A methionine, set among alanines and phenylalanines on a surface of helices, marks the binding site on this target, a phasin domain-containing protein from Fusarium. The binder is a helical miniprotein of 92 residues. Every structure and binding effect described here is computed, and however believable, none has been measured.

Target sequence: MPTSKKTSDKTSGVSVARDFNNALTGTLGFEAMRFTANYARIAKAELQSCDYDDLMAAAQDAGKLLPETFNPAKDEWPDEAEKINENIEEKLKDFDKLAGGFKKFVENARAAMTAANRQQ

Starting binder: SSEEERREIAEEIRDVLEKIEAGGDLEDLLEKLEKLFYEAVFLNLDELKDRLFAVHEAFHDEIEATGEPPGADSPFEEALDRLYDEVEEVLS

Backbone model:
């Protein structure tokens, strides 16, 4: 896994395209974008509009509660954010393509929410 | 307002696209479009969201298929053109 970007900026003619792909996937990665686009599309298609609006508002609320340094691989959601997840997942339990996905949706999108909320 | 936010996002996309056309750092500029994609998702801007996703999908697919960055007249360049068209429609 490439992890030492700055201290070992290495380029060779052979690796230029791979360096492009690695840099692009170093943000959230394309698979995270695909999941997020599909989740939102399915939610809009299957939920009543008021439930879709509730989902999006809840995602923003939960995302703002996650620390800026939140690491999904090792950190637990704070209790307040977990309550939001539990409420939303209860509403989604009968929607097979959405159930269980709320945390990932929030985690994938929170970089945009965090950047938008950052102040000097 | 919802329309004010839509226009603001479109203006930011246009700024990035103009820098791509001018030969800017594609890695940085695609990262900026990725952030705008997530903003468009949460602002419920379906057409802009879809066009932003299509740009990244075309770039990803070309790299995966050929191992090379997209060239001239590529599906990636077509996706950029379609995004620009949508942005101009929003701002017209």
């Amino acid at each position: 896994m490439p992890t030492s970007k700055k201290t070992s900026d290495k380029t060779s003619g052979v690796s230029v395209a791979r360096d492009f792909n690695n840099a692009l996937t170093g943000t959230l990665g394309f698979e995270a974008m695909r999941f997020t686009a599909n989740y939102a599309r399915i939610a809009k298609a299957e939920l009543q509009s008021c439930d879709y609006d509730d989902l999006m508002a809840a995602a923003q609320d939960a995302g703002k509660l996650l620390p800026e340094t939140f690491n999904p691989a090792k950190d637990e959601w704070p209790d307040e954010a977990e309550k939001i997840n539990e409420n939303i997942e209860e509403k989604l339990k009968d929607f097979d393509k959405l159930a269980g996905g709320f945390k990932k949706f929030v985690e994938n999108a929170r970089a945009a929410m965090t950047a938008a909320n950052r102040q000097q | 307002s919802s329309e004010e936010e839509r226009r603001e996002i479109a203006e930011e996309i246009r700024d990035v696209l103009e820098k791509i056309e001018a030969g800017g750092d594609l890695e940085d500029l695609l990262e900026k479009l990725e952030k705008l994609f997530y903003e468009a998702v949460f602002l419920n801007l379906d057409e802009l969201k879809d066009r932003l996703f299509a740009v990244h999908e075309a770039f990803h697919d070309e790299i995966e298929a050929t191992g090379e960055p997209p060239g001239a007249d590529s599906p990636f360049e077509e996706a950029l053109d379609r995004l620009y068209d949508e942005v101009e429609e929003v701002l017209s």

Each candidate makes substitutions in the incumbent, the best design so far, and is compared with it. Substituted residues always belong to the binder, and the residues they touch belong to the target.

Problem: What happens with phenylalanine in place of Leu26, arginine in place of Tyr38 and isoleucine in place of Phe42? Leu26 touches Phe20, while the two rings on the binder's second helix cover Thr36, Phe105, Ala109 and their neighbours.

Solution: The candidate ranks far worse and has no reliable pose. Putting a charge on a largely nonpolar patch while removing both rings is a plausible cause.

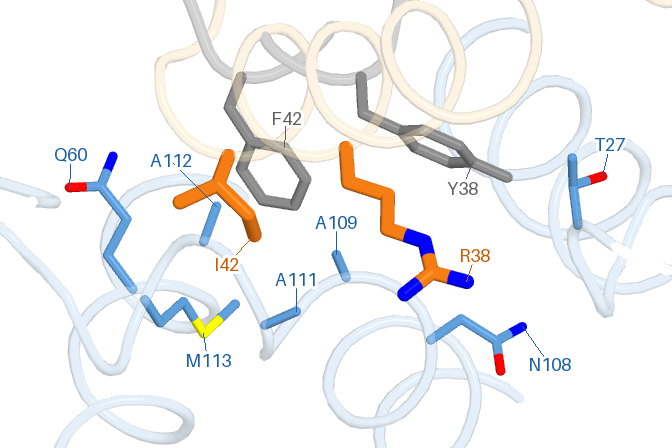
Arginine in place of Tyr38 and isoleucine in place of Phe42 near target Asn108, Ala109 and Met113, with old side chains gray, new ones orange and target residues blue. The close-ups each come from a single predicted structure, whose polar contacts are dashed; a bond that most other predictions lack is treated as absent in the text.

Problem: How does the binder fare with isoleucine in place of both Phe37 and His56, and histidine in place of Ile63? Phe37 rests on Met33 and Ala37, His56 on Phe30 and Met33, and Ile63 on Asn21.

Solution: The predicted effect is strongly negative, and the binder cannot be placed with confidence. Branched isoleucines may cover Met33 less well than flat rings.

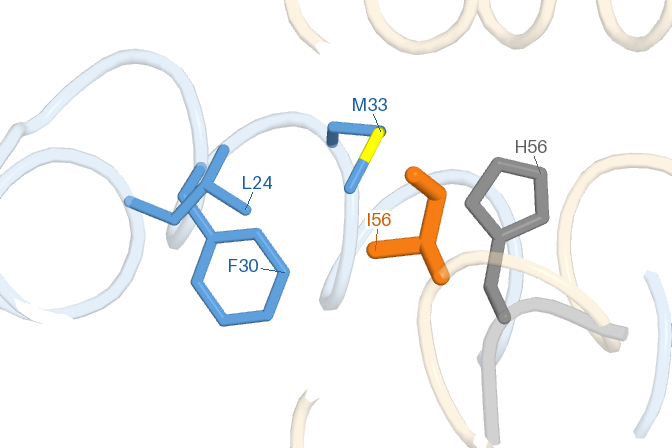
Isoleucine in place of His56, beside target Leu24, Phe30 and Met33.

Problem: What follows from phenylalanine in place of Glu27, tyrosine in place of Glu34 and threonine in place of Phe42? Glu27 meets Phe20 and Ala23, Glu34 meets Met33, and Phe42 spans a patch including Gln60, Phe105 and Met113.

Solution: This set is predicted to impair binding greatly. The binder shifts, and although Tyr34 reaches Leu28 and Met33, Phe27 only grazes Val16 and Thr42 only grazes Gln60. Threonine is probably too small for its patch.

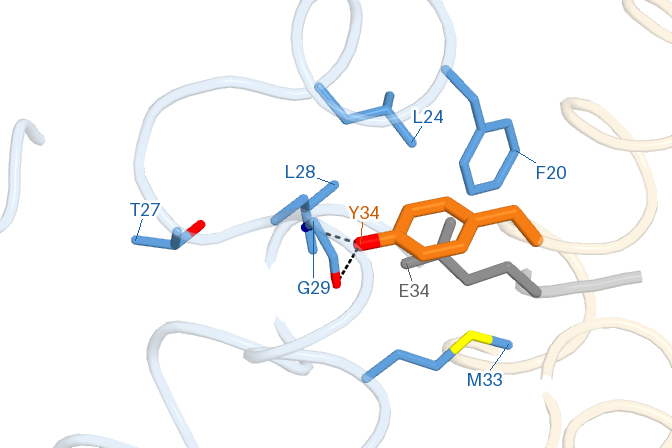
Tyrosine in place of Glu34, near target Leu28 and Met33.

Problem: What comes of methionine in place of both Leu26 and Phe59, with aspartate in place of Phe53? Leu26 touches Phe20, Phe59 touches Leu24, and Phe53, on the third helix, lies across Phe30, Met33, Arg34 and Ala37.

Solution: The candidate ranks much worse. Asp53 forms salt bridges with Arg34 and Arg41, and both methionines touch Phe20, but the pose moves and binder Phe42 leaves Phe105. The ion pairs may not repay the lost packing here.

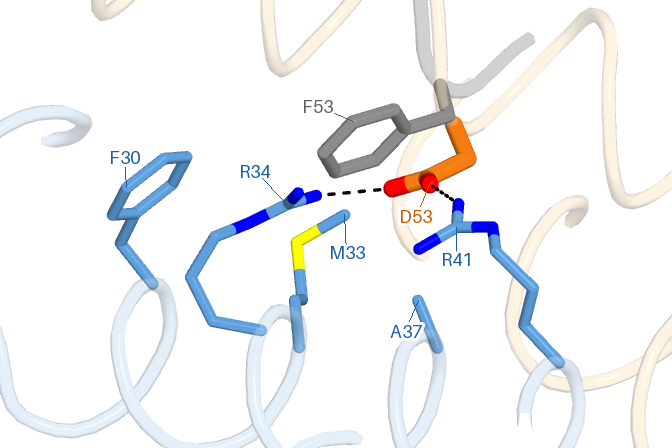
Aspartate in place of Phe53, with target Phe30, Arg34 and Arg41.

Problem: What is the effect of methionine in place of Glu34, histidine in place of Phe37 and leucine in place of Glu68? The first two contact Met33, and Glu68, in a loop, brushes Ala17.

Solution: It is predicted to be sharply negative, with no dependable pose. Polar histidine may suit Met33 and Ala37 poorly, though it is not tested alone.

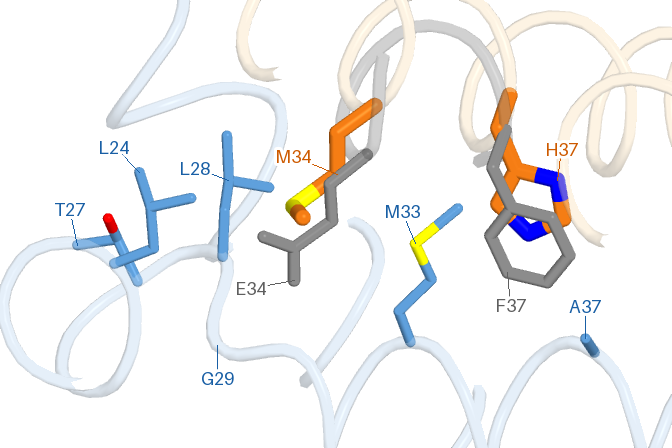
Methionine in place of Glu34 and histidine in place of Phe37, near target Met33 and Ala37.

Problem: What about leucine in place of Phe42, aspartate in place of Asn44 and phenylalanine in place of His56? Phe42 covers the Phe105 patch, Asn44 hydrogen-bonds to Lys44, and His56 touches Phe30 and Met33.

Solution: The ranking hardly changes. In a shifted pose, Leu42 packs against Ala109, Ala112 and Met113, Asp44 pairs with Lys44 and hydrogen-bonds to Tyr52, and Phe56 keeps both partners. Each seems to preserve enough of the old chemistry.

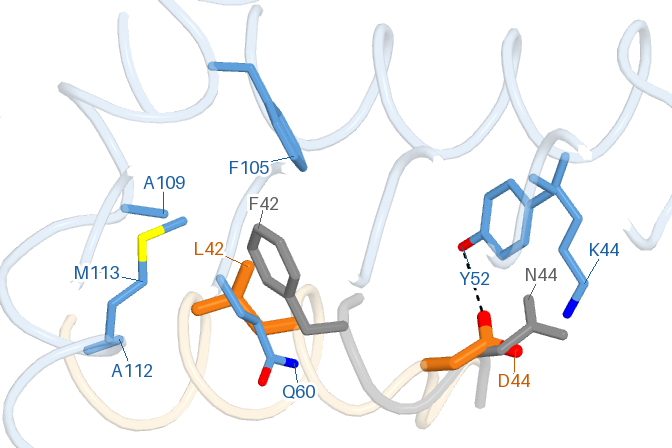
Leucine in place of Phe42 and aspartate in place of Asn44, with target Lys44, Tyr52 and Met113.

Problem: What happens with aspartate in place of Glu21 and glutamine in place of both Glu34 and Glu57? Glu21 has no lasting partner, Glu34 lies against Met33, and Glu57 against Phe30.

Solution: The candidate ranks far better and becomes the incumbent, carrying all three substitutions forward. The glutamines keep the same partners and Asp21 has none. Elsewhere, binder Lys35 gains Ala116, and Val41 gains Ala40 and a backbone hydrogen bond to Tyr52. Neutral amides probably cost less than carboxylates to bury against nonpolar groups, though no single change can be credited.

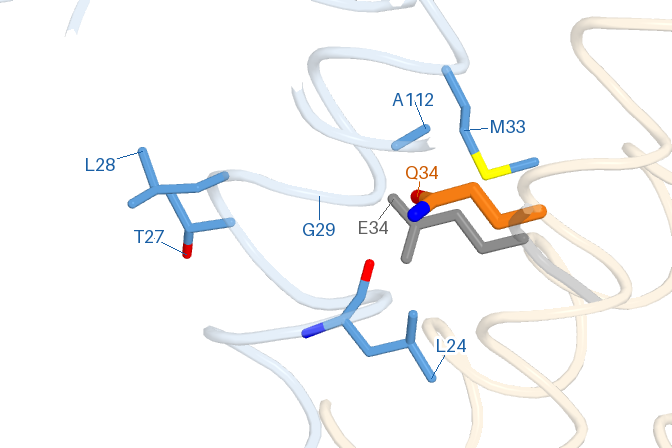
Glutamine in place of Glu34, near target Leu24, Met33 and Ala112.

Problem: What results from threonine in place of both Glu31 and Gln34, with tryptophan in place of Glu68? Glu31 hydrogen-bonds to Gln119, Gln34 touches Met33, and Glu68 skims Ala17.

Solution: The predicted effect is roughly neutral. Thr31 packs against Ala115, Ala116 and Gln119, Thr34 keeps Met33, and Trp68 meets Gly13 and Ala17. These gains may be offset by the lost hydrogen bond and by binder His56 leaving Phe30.

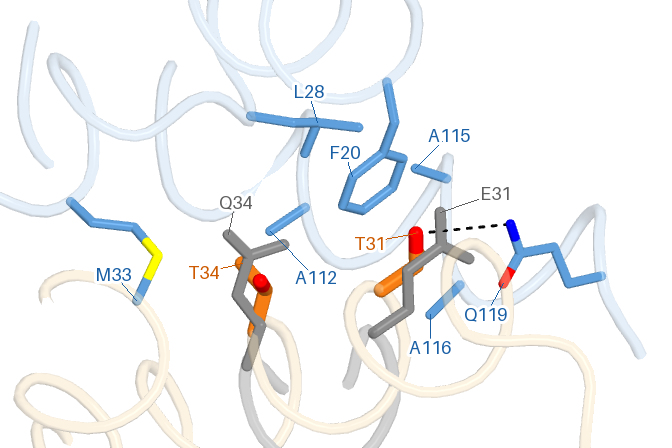
Threonine in place of Glu31 and Gln34, with target Met33, Ala115 and Gln119.

Problem: How does the binder respond to tyrosine in place of Phe37, methionine in place of Phe53 and lysine in place of Glu64? Both rings contact Met33 and Ala37, and Glu64 hydrogen-bonds to Asn21.

Solution: Binding is predicted to suffer badly, and no trustworthy pose emerges. Every replacement tried for Phe37 has come with this result, which suggests a snug fit with little room for a hydroxyl, although other substitutions always accompany it.

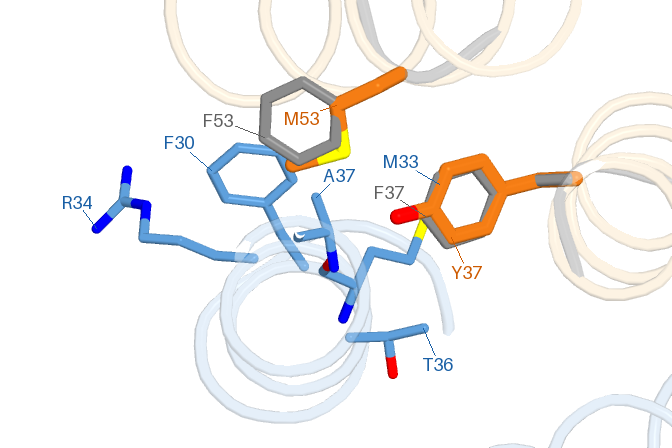
Methionine in place of Phe53 and tyrosine in place of Phe37, overlaid on the incumbent's pose near target Phe30, Met33 and Ala37.

Problem: What follows from isoleucine in place of Glu31, methionine in place of Ile63 and arginine in place of Glu68? Glu31 bonds to Gln119, Ile63 touches Ala17 and Asn21, and Glu68 has only slight contact with Ala17.

Solution: The set is predicted to improve binding, and all three enter the new incumbent. Ile31 reaches Leu24, Ala115, Ala116 and Gln119, while binder Asp28 now hydrogen-bonds to Gln119. Met63 keeps the same partners and Arg68 has no steady one. Added nonpolar packing with the polar bond replaced is a likely explanation, though not an isolated one.

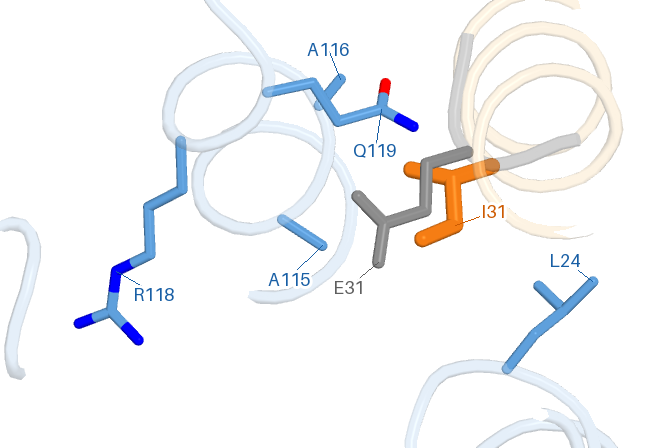
Isoleucine in place of Glu31, among target Leu24, Ala115, Ala116 and Gln119.

Problem: What comes of alanine in place of Gln34, phenylalanine in place of Tyr38 and asparagine in place of Phe53? Gln34 touches Met33 and Ala112, Tyr38 hydrogen-bonds to Thr36, and Phe53 spans Phe30 to Ala37.

Solution: This candidate ranks far worse. Ala34 loses Ala112, Phe38 still packs but lacks the bonding hydroxyl, and Asn53 scarcely reaches Met33 and Ala37. Binder Asp28 also loses its bond to Gln119. The losses probably add up.

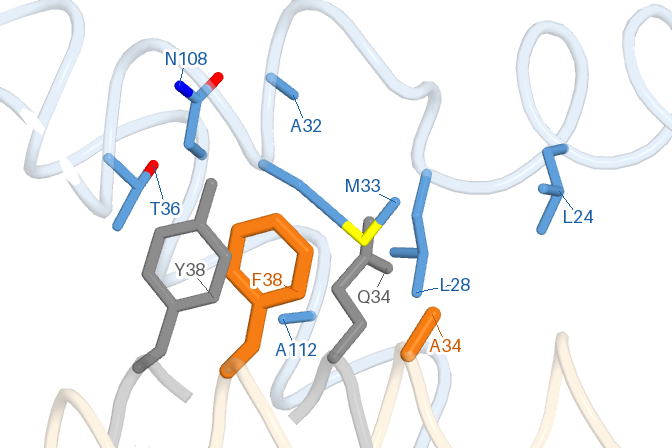
Phenylalanine in place of Tyr38 and alanine in place of Gln34, near target Met33, Thr36 and Ala112.

Problem: What about valine in place of Gln34, glutamine in place of Tyr38 and histidine in place of Asn44? Gln34 meets Met33 and Ala112, Tyr38 covers Thr36 and Asn108, and Asn44 bonds to Lys44.

Solution: The predicted effect is negative. Val34 trades Met33 for Leu24, Gln38 leaves Thr36 and Asn108, and His44 bonds to Tyr52 instead. The salt bridge from binder Asp46 to Lys44 disappears. Losing both that pair and the ring may account for the decline.

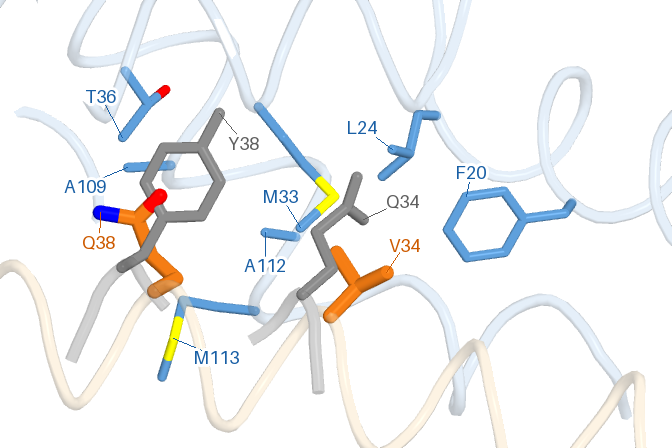
Glutamine in place of Tyr38 and valine in place of Gln34, with target Leu24, Thr36 and Ala112.

Problem: What happens with methionine in place of both Leu29 and Gln34, and glutamate in place of Pro69? Leu29 has no regular partner, Gln34 contacts Met33 and Ala112, and Pro69 rests on Ala17.

Solution: The candidate ranks level with the incumbent. The pose shifts, Met34 adds Leu24, Met29 stays uninvolved, and Glu69 just brushes Val16. Position 34 apparently accepts another long, uncharged side chain.

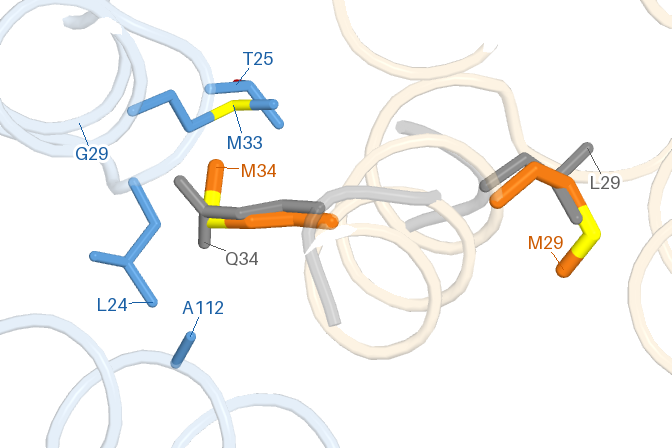
Methionine in place of Gln34 and Leu29, shown with target Leu24, Met33 and Ala112.

Problem: What is the effect of alanine in place of Leu29, methionine in place of Phe42 and methionine in place of Pro69? Leu29 is clear of the target, Phe42 touches Met56, Gln60, Phe105 and Ala109, and Pro69 touches Ala17.

Solution: Little change in binding is predicted. Met42 keeps those partners except Ala109, and neither Ala29 nor Met69 makes steady contact. Like leucine, methionine seems large and hydrophobic enough for position 42.

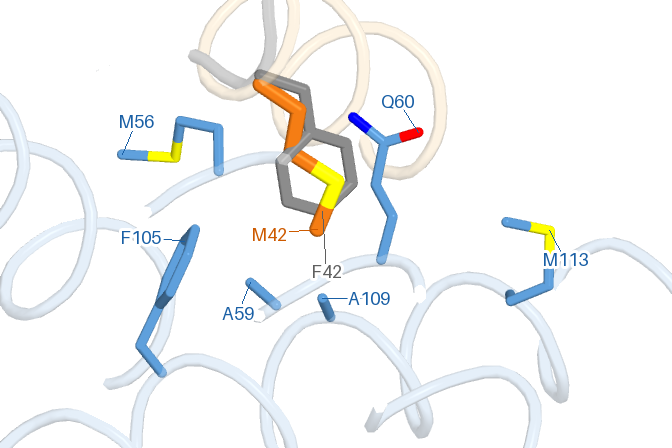
Methionine in place of Phe42, with target Met56, Gln60 and Phe105.

Problem: What results from phenylalanine in place of Asp28, leucine in place of Ile31 and tyrosine in place of Lys35? Asp28 bonds to Gln119, Ile31 spans Leu24 and the Ala115 region, and Lys35 lies on Met113 and Ala116.

Solution: The ranking stays about the same. Phe28 merely skims the target and Leu31 keeps only Ala115, but Tyr35 adds Ala112. Its broad ring may compensate for the losses.

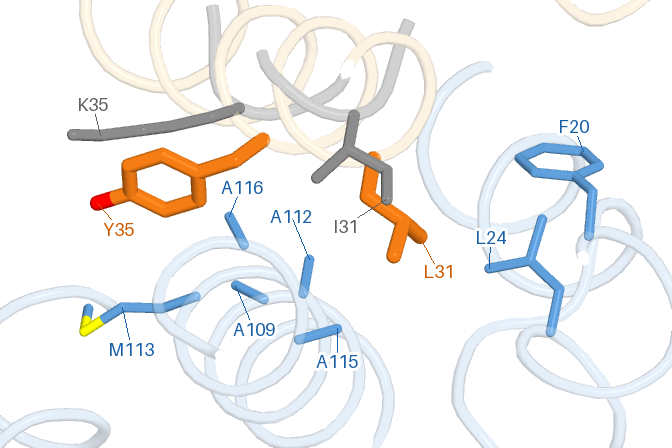
Leucine in place of Ile31 and tyrosine in place of Lys35, near target Ala112, Met113 and Ala115.

Problem: How does the binder fare with valine in place of Ile31, phenylalanine in place of Tyr38 and aspartate in place of Phe53? Ile31 packs around Ala115, Tyr38 bonds to Thr36, and Phe53 covers Phe30 and Met33.

Solution: The predicted effect is negligible. The binder shifts, Val31 trades Leu24 for Gly26, Phe38 adds Leu28 and Met113, and Asp53 and binder Gln57 both bond to Arg34. Neither the hydroxyl at 38 nor the ring at 53 is therefore indispensable. The contacts do not fully explain why these same substitutions appear in much poorer candidates.

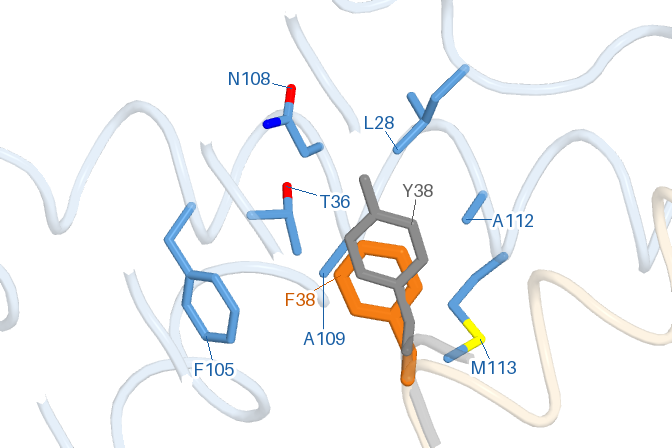
Phenylalanine in place of Tyr38, among target Leu28, Thr36, Ala109 and Met113.

The best design overall carries Asp21, Ile31, Gln34, Gln57, Met63 and Arg68. It ranks far better than the start, and its interface is predicted with confidence.

Final binder: SSEEERREIAEEIRDVLEKIDAGGDLEDLLIKLQKLFYEAVFLNLDELKDRLFAVHQAFHDEMEATGRPPGADSPFEEALDRLYDEVEEVLS

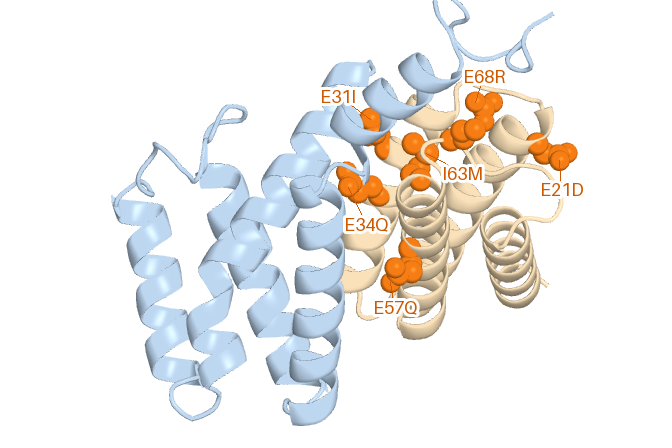
The final complex, with the target pale blue, the binder pale orange and side chains that differ from the start as orange spheres.

The predictions favor a mostly uncharged binder face over the target's Phe30, Met33 and alanine-rich helices. On the binder, they favor phenylalanine at 37, an aromatic ring at 38, and phenylalanine, leucine or methionine at 42. Glutamine suits 34 and 57, and a nonpolar side chain such as isoleucine suits 31. Phenylalanine at 53 packs broadly, though aspartate paired with target Arg34 can be tolerated.

Polar contacts belong at the edges, where binder Asn44 and Asp46 meet target Lys44, and binder Asp28 meets target Gln119. The predictions argue against replacing Phe37, putting arginine or glutamine at 38, using a short, branched residue at 42, or leaving carboxylates against the nonpolar centre, bearing in mind that every substitution was tested alongside others.